Student: The target is a streptococcal PH domain-containing protein: MKEQLKLAPKENQPVRKHRTVFTSTKGLIRKQKWVVLDIDEYGMTYRSKPGYKGEMFSSMYIVLQEIKIDERSFTLTIKKNDHEVYVIDLKKLDGDLWSNFQIIKEKITSFAGNKLRN

The starting binder is a nanobody: QLQLVESGGGLVQAGGSLRLSCTASGSYPNMGWFRQGPGKEREFVAVILGSGGSTYYVDSVKGRFTISRDNAKNTLYLQMNSLKSEDTAVYYCAAWDNPGISSAYWGKGTRVTVSS

Modelled complex:
């Protein structure tokens, strides 16, 4: 029986200095934190609830039809195609609502501004 | 451990063509080309996604570059036509599965230099 060899890390991985993660600790269960939104320069991942519940997607920006940012409702609307539309409620994120919203707006504008619609 | 080896880079005059290849040691559903120009950050160039082979390109290369793959050979291609000086970069191959690009394996890159 061969002993398990220690595997080398993935080679040539770039530094992910542009990645930003937003979490929520919703509900009555203490310390139940989940990643709601994970954004980098190529795409995003969204989960509406912890675990396998609710809506979730992962996509590169280039495949999206449009993104809308609504300052009045603090929502991010992602249209992948005519049949796949996600409304992301930013009010549930841990941390300061205005700070989170400004950071998300800045990153989406920078990474996917050509997908932004009024 | 997936390994990716790029080839086909070189020096070419503006208006010329090059074909890049990337051979993977295994099979992944999503593959793509990225590039990093002098003094710039790495940027998306082209991807081919899933079993249906949907292709997407950055606007600056549409109509000039064509991504394709040979699944039997685990090889990804980038046909680059009508090259411009702004296409000068190190071109990287990437391969990934769900949830997305953040878990990708990357090659070491192949240099493309476009002279005016």
């Amino acid at each position: 029986m061969k002993e398990q060899l220690k595997l080398a890390p993935k080679e040539n991985q770039p530094v992910r200095k542009h990645r930003t993660v937003f979490t929520s600790t919703k509900g009555l269960i203490r310390k139940q934190k989940w990643v709601v939104l994970d954004i980098d320069e190529y795409g995003m991942t969204y989960r509406s609830k912890p675990g396998y519940k609710g809506e979730m997607f992962s996509s590169m920006y280039i495949v999206l039809q449009e993104i809308k940012i609504d300052e009045r409702s603090f929502t991010l609307t992602i249209k992948k195609n005519d049949h796949e539309v996600y409304v992301i409620d930013l009010k549930k994120l841990d941390g300061d609502l205005w700070s989170n919203f400004q950071i998300i707006k800045e990153k989406i504008t920078s990474f996917a501004g050509n997908k932004l619609r009024n | 451990q997936l390994q990716l080896v790029e080839s086909g880079g070189g020096l070419v005059q503006a208006g010329g063509s090059l074909r890049l290849s990337c051979t993977a040691s295994g099979s992944y559903p999503n593959m793509g080309w990225f590039r990093q120009g002098p003094g710039k950050e790495r940027e998306f160039v082209a991807v081919i996604l899933g079993s249906g082979g949907s292709t997407y390109y950055v606007d600056s290369v549409k109509g000039r570059f064509t991504i394709s793959r040979d699944n039997a050979k685990n090889t990804l291609y980038l046909q680059m036509n009508s090259l411009k000086s702004e296409d000068t970069a190190v071109y990287y191959c990437a391969a990934w599965d769900n949830p997305g690009i953040s878990s990708a394996y990357w090659g070491k890159g192949t240099r493309v230099t476009v002279s005016s």

Where do they meet?

Tutor: All structures and outcomes here are predictions, not measurements. Numbering runs sequentially along each chain, not by an antibody scheme. The binder's framework residues Phe34, Phe44, Val47 and Tyr56 cover target Tyr42, Met60, Ile62 and Val63. Its CDR3 loop and neighboring Trp106 reach a target strand at Ser58 and a target loop spanning Lys10 to Pro14.

Student: Should I worry that p.Asp97Glu + p.Pro99Asp + p.Ser103Asn might wreck binding?

Tutor: No, predicted binding improves, making this variant the reference, on which we build. Asn103 keeps serine's backbone hydrogen bond to target Lys10, Asp99 loses proline's to target Ser58, and position 97 still has no stable partner. These contacts don't explain the gain.

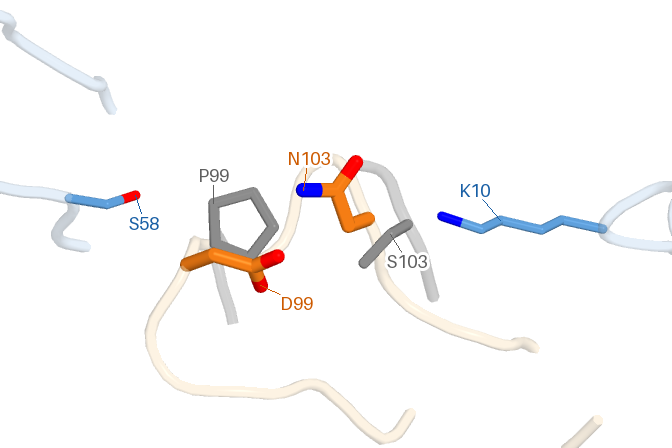
Mutations p.Pro99Asp + p.Ser103Asn near target Lys10 and Ser58, with old side chains gray, new ones orange and target residues blue. These views use one predicted model apiece and draw its polar contacts as dashes; some don't hold up in repeat predictions, and the text doesn't count them.

Student: Does p.Trp96Asn + p.Ala104Gly hold the target more tightly?

Tutor: The predictions say yes, so it becomes the reference. Position 96 gives up packing against target Met60, while Gly104 gains a backbone hydrogen bond to target Gln13. The binder shifts, bringing its Leu49 onto target Val63. Smaller residues may let the loop settle, though neither mutation can be credited alone.

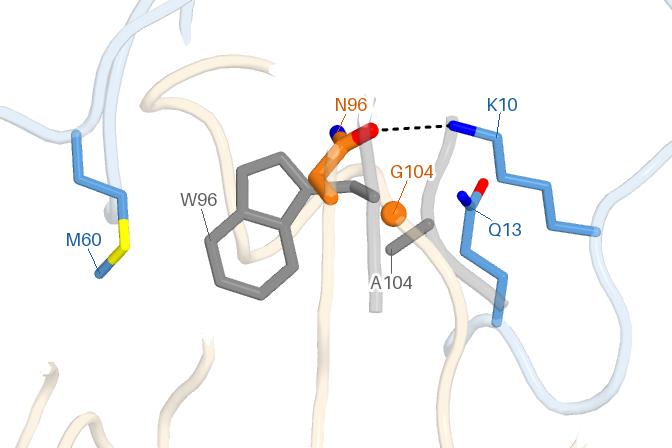
Mutations p.Trp96Asn + p.Ala104Gly with target Lys10, Gln13 and Met60.

Student: How does p.Asn103Thr + p.Gly104Ala rank?

Tutor: Below the reference in predicted binding. The pair loses its backbone hydrogen bonds to target Lys10 and Gln13. Threonine's branch or alanine's methyl may hinder the backbone shape those bonds need.

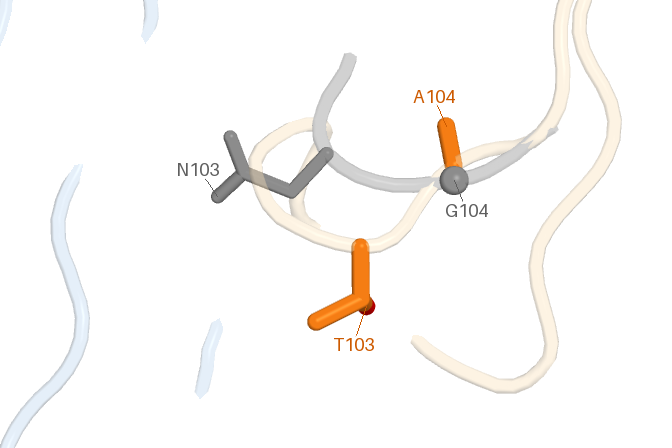
Mutations p.Asn103Thr + p.Gly104Ala, with the old binder overlaid on the new pose.

Student: Does p.Asn103Trp reduce affinity?

Tutor: Yes, predicted affinity falls. Tryptophan rests against target Met60 in a shifted pose, abandoning the bonds to target Lys10 and Gln13. The hydrophobic contact apparently cannot replace that polar anchoring.

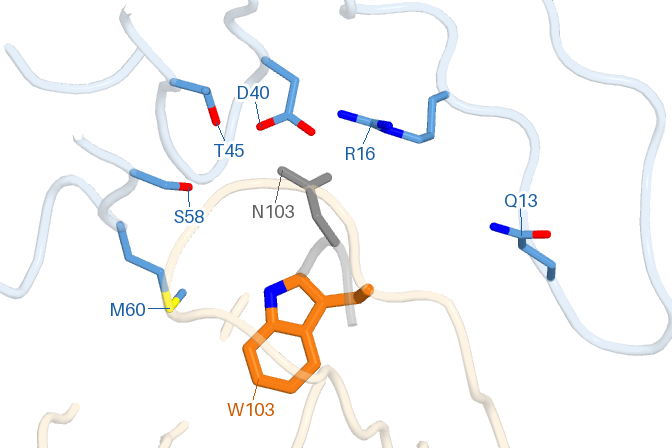
Mutation p.Asn103Trp with target Gln13, Arg16 and Met60.

Student: Judge p.Asn103Ser: does binding drop?

Tutor: Yes, it is predicted to drop. Serine keeps both backbone bonds, so its own contacts don't explain why. Elsewhere, binder Leu49 leaves target Val63.

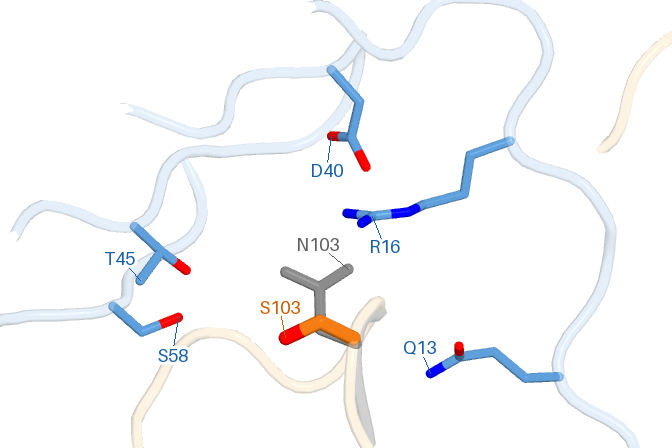
Mutation p.Asn103Ser with target Gln13, Arg16 and Asp40.

Student: What's the verdict on p.Asp99Val + p.Asn103Phe?

Tutor: Unfavorable: weaker predicted binding. In the reference, Asp99 pairs its backbone with target Ser58 and Met60 and forms a salt bridge with target Lys80. Valine keeps none of this. The pose shifts, and Phe103 trades hydrogen bonds for target Met60, as tryptophan does.

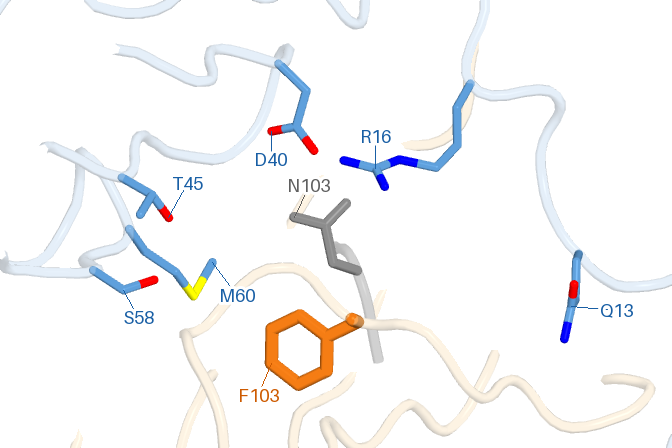
Mutation p.Asn103Phe with target Gln13, Arg16 and Met60.

Student: Should I worry about p.Gly100His + p.Gly104Thr?

Tutor: Yes, binding is predicted to worsen. His100 replaces a backbone bond with packing against target Gly43, Met44, Ser58 and Ser59. But the binder moves, and its residues 103 to 105 lose contacts with target Lys10 and Gln13, which may outweigh the new packing.

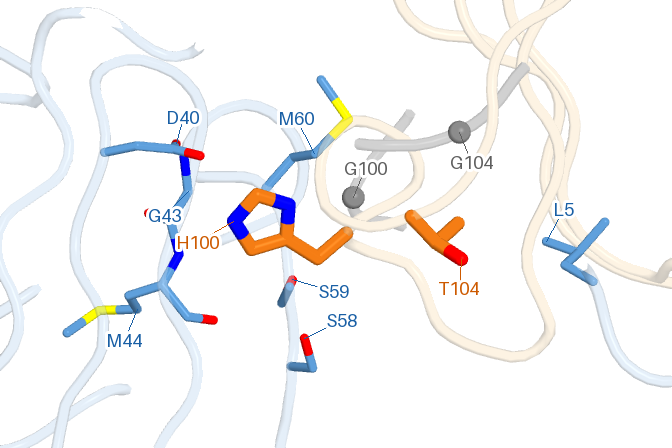
Mutations p.Gly100His + p.Gly104Thr with target Gly43, Met44, Ser58 and Ser59.

Student: Does p.Asp99Pro + p.Asn103Asp + p.Gly104Ala grip more tightly?

Tutor: Seemingly not; its modelled grip loosens greatly. In a shifted pose, Ala104 still bonds to target Gln13, but Asp103 loses asparagine's bonds and uncharged Pro99 cannot bridge to target Lys80.

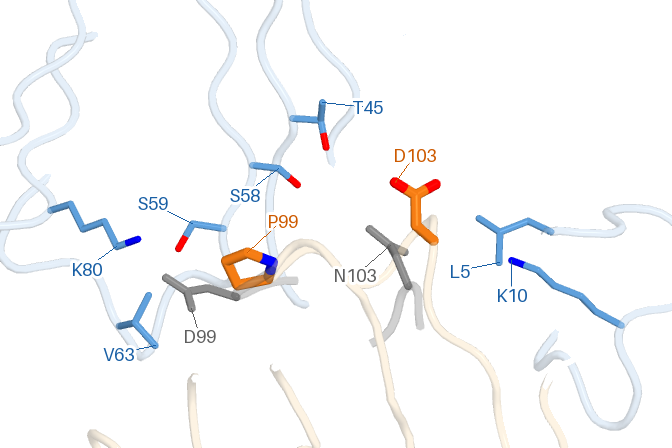
Mutations p.Asp99Pro + p.Asn103Asp with target Lys10, Ser59 and Lys80.

Student: Where does p.Tyr105Arg rank?

Tutor: Below the reference, by prediction. Arginine gains a salt bridge with target Glu11, but tyrosine's packing against target Lys10 goes, as does binder Trp106's backbone bond to target Asn12. The ring may seat this segment better than a charge pair does.

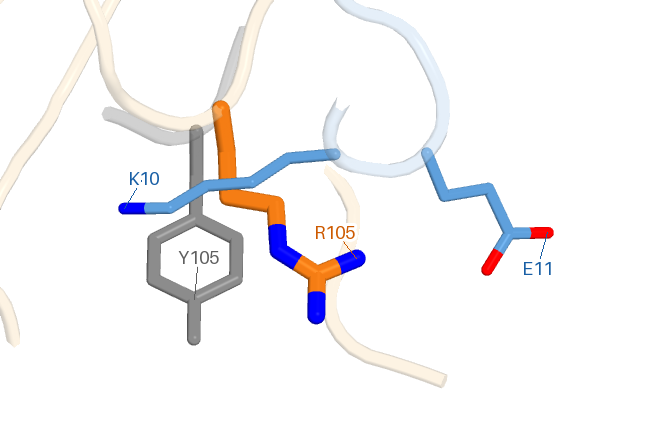
Mutation p.Tyr105Arg with target Lys10 and Glu11.

Student: Does p.Asn96Asp lower affinity?

Tutor: Yes, computed affinity falls sharply. Asn96 only grazes target Lys10, and aspartate finds no lasting partner. Yet binder residues 98 to 100 lose packing or backbone bonds with target Ser58, suggesting that the added charge unsettles the loop.

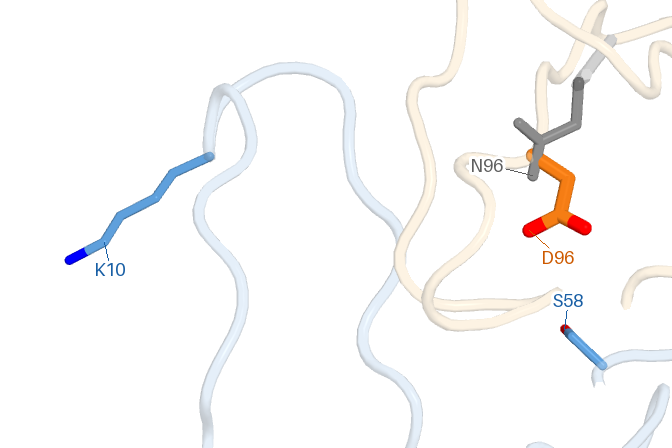
Mutation p.Asn96Asp with target Lys10 and Ser58.

Student: Does binding drop with p.Val47Tyr + p.Gly104Ser?

Tutor: Yes, steeply, in the prediction. The larger Tyr47 reaches target Met60, but the pose changes, Ser104 loses the bond to target Gln13, and binder Asn103 loses its bond to target Lys10. Added bulk at either position could be responsible.

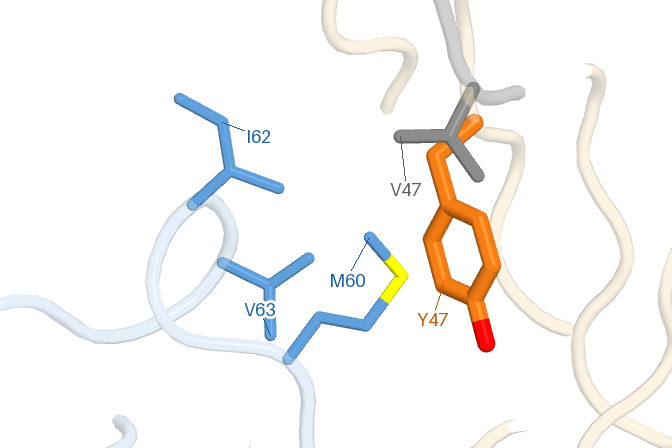
Mutation p.Val47Tyr with target Met60, Ile62 and Val63.

Student: What's the verdict on p.Gly100Leu?

Tutor: Favorable: much stronger predicted binding, and a new reference. Glycine offers only a backbone bond to target Ser58, whereas leucine lies across target Gly43, Ser58, Ser59 and Met60. Covering that surface with a nonpolar side chain seems to more than repay the Ser58 bonds lost by binder positions 99 and 100.

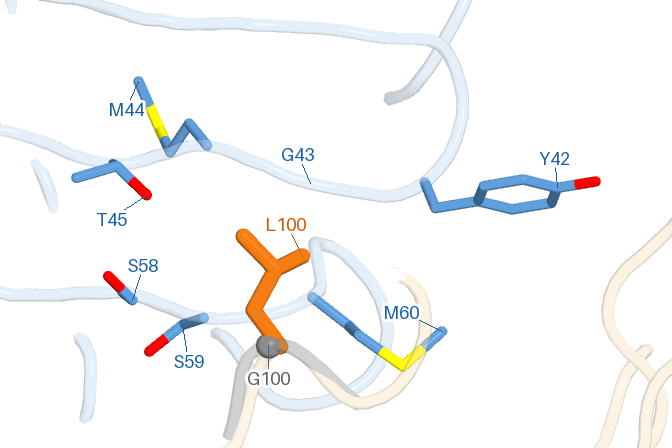
Mutation p.Gly100Leu with target Gly43, Ser58, Ser59 and Met60.

Student: Is p.Asn98Asp + p.Gly104Glu cause for worry?

Tutor: Yes, binding is predicted to be far weaker. In the reference, Asn98 touches target Ser58 and Gly104 bonds to target Gln13. The variant cannot be placed reliably, so there are no new contacts to explain the loss.

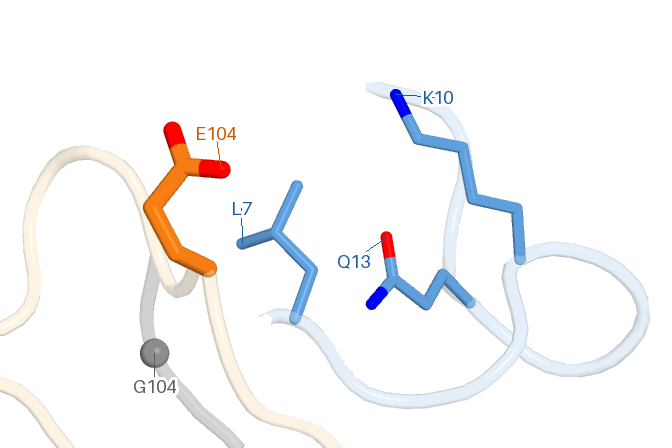
Mutation p.Gly104Glu with target Leu7, Lys10 and Gln13.

Student: Does p.Asp99Pro + p.Leu100Ala + p.Ile101Leu hold on more tightly?

Tutor: No, its predicted hold is much looser. Position 101 still touches target Met60, but Pro99 forfeits the salt bridge to target Lys80. Ala100 makes a backbone bond to target Ser58 yet seems too small to replace leucine's packing.

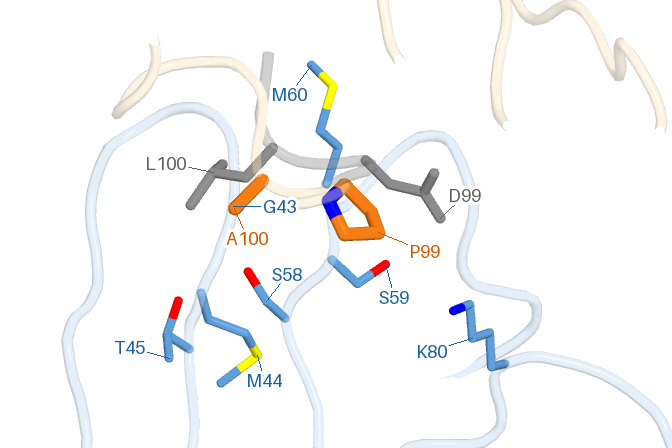
Mutations p.Asp99Pro + p.Leu100Ala with target Gly43, Ser58, Met60 and Lys80.

Student: How should p.Leu100Ile + p.Asn103Val be ranked?

Tutor: Below the reference in modelled binding. Ile100 packs much like leucine, though binder Asp99 loses its backbone bond to target Met60. The reference's Asn103 now also hydrogen-bonds to target Arg16; nonpolar valine merely leans on that residue and loses the bond to target Lys10.

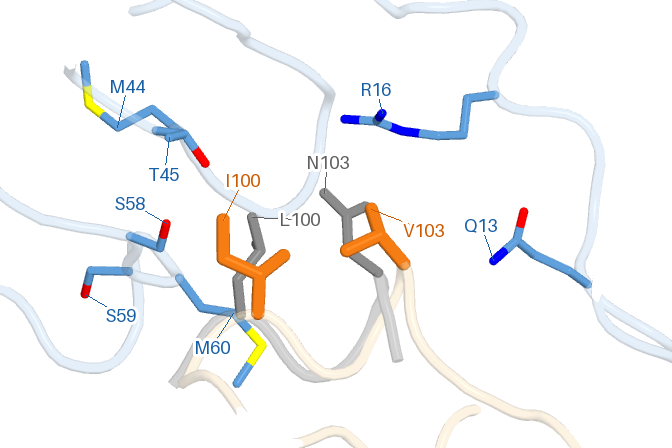
Mutations p.Leu100Ile + p.Asn103Val with target Gln13, Arg16, Ser58 and Met60.

Student: Does p.Tyr56Arg + p.Asp99Tyr + p.Leu100Met reduce affinity?

Tutor: Yes, it is expected to. Met100 preserves leucine's contacts, and Arg56 exchanges packing against target Val63 for a bond to target Ile62's backbone. Tyr99 touches target Lys80 but cannot pair with its charge. The lost salt bridge is one plausible cause.

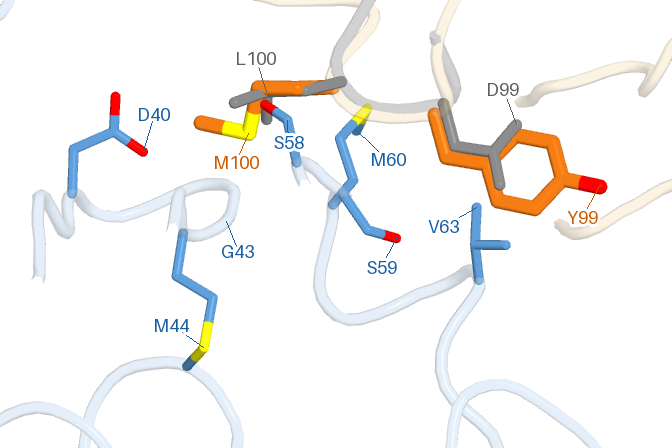
Mutations p.Asp99Tyr + p.Leu100Met with target Gly43, Ser58, Met60 and Val63.

Student: Judge p.Val47Ile: does binding drop?

Tutor: No, predicted binding holds about steady, and the reference keeps valine. Both side chains only brush the target near Ile62 and Val63, so one extra carbon seems to matter little.

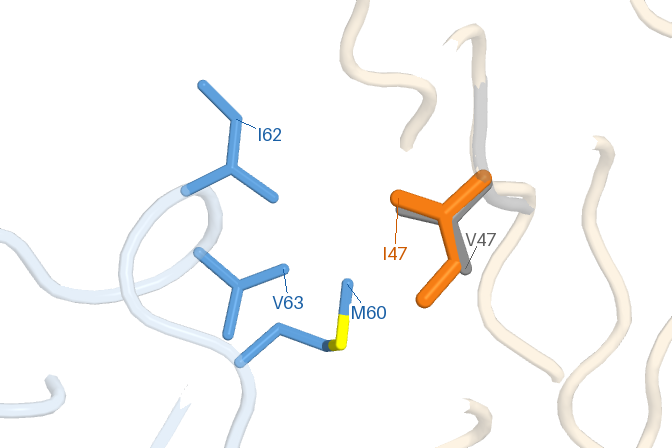
Mutation p.Val47Ile with target Met60, Ile62 and Val63.

Student: What's the verdict on p.Asn98Val + p.Leu100Ile + p.Gly104Arg?

Tutor: Unfavorable: far weaker predicted binding. Arg104 swaps the bond to target Gln13 for a salt bridge with target Asp40. In the altered pose, Val98 hardly reaches target Ser58, Ile100 retains only target Met60, and binder Asp99 loses its bridge to target Lys80.

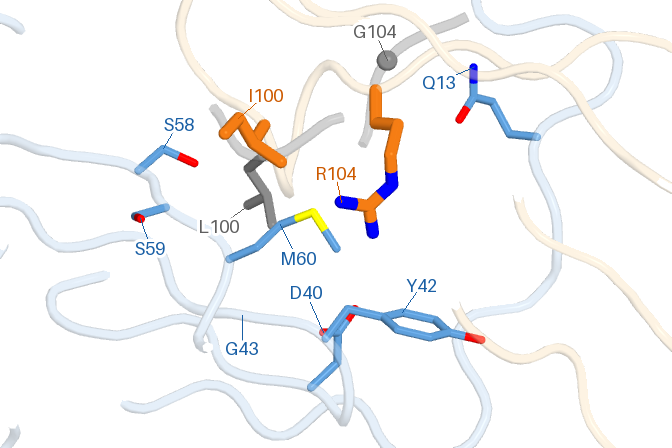
Mutations p.Leu100Ile + p.Gly104Arg with target Gln13, Asp40 and Met60.

Student: Should p.Asp99Arg + p.Tyr105Gln worry me?

Tutor: Yes, binding is predicted to worsen greatly. Arg99 puts a positive charge beside target Lys80, probably turning attraction into repulsion. Gln105 loses the ring's packing against target Lys10, and binder Trp106 lets go of target Asn12.

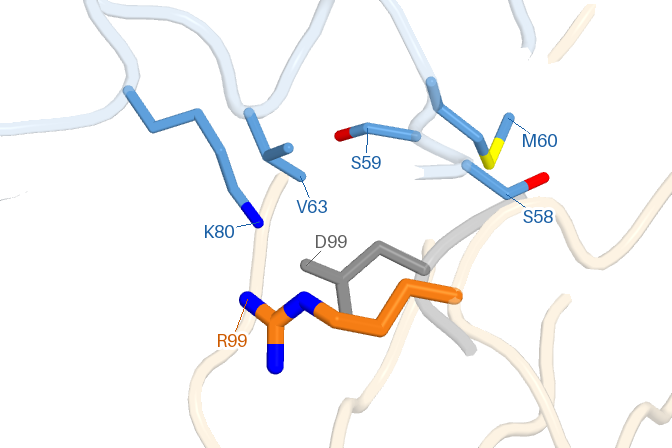
Mutation p.Asp99Arg with target Ser59, Met60 and Lys80.

Student: Which design comes out best?

Tutor: The one carrying p.Trp96Asn + p.Asp97Glu + p.Pro99Asp + p.Gly100Leu + p.Ser103Asn + p.Ala104Gly. Its interface is confidently modelled, and it is predicted to bind far better than the start: QLQLVESGGGLVQAGGSLRLSCTASGSYPNMGWFRQGPGKEREFVAVILGSGGSTYYVDSVKGRFTISRDNAKNTLYLQMNSLKSEDTAVYYCAANENDLISNGYWGKGTRVTVSS

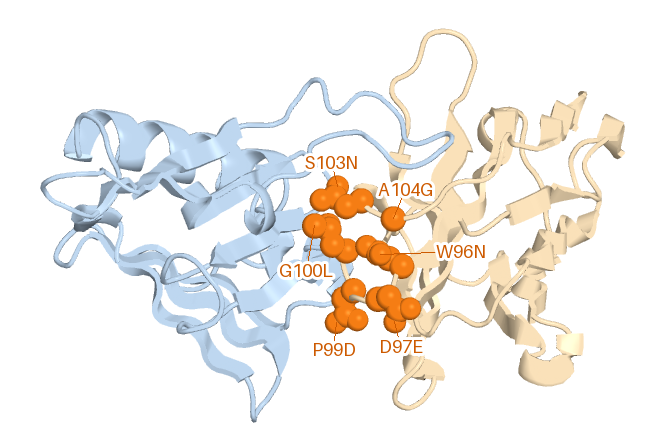
The final complex, with the target pale blue, the binder pale orange and mutated side chains as orange spheres.

Student: So what does this target want from a binder?

Tutor: The predictions favor a CDR3 loop that holds two surfaces together. Against the target strand from Ser58 to Met60, they favor leucine at binder position 100, the clearest single gain, beside an aspartate at 99 facing target Lys80. Against the target loop from Lys10 to Arg16, they favor hydrogen-bonding Asn103, tiny Gly104 and aromatic Tyr105. The evidence for Asp99 and Gly104 comes only from combined mutations.

Binder Trp106 also lies along that target loop, while framework Phe34, Phe44, Leu49 and Tyr56 cover the target's hydrophobic Tyr42, Met60, Ile62 and Val63.

The predictions argue against aspartate at binder position 96 and against replacing Asn103 or Tyr105, and less directly against positive charge at 99 or bulk at 104. A new salt bridge or hydrophobic contact does not appear to pay when it costs the backbone bonds to the target loop.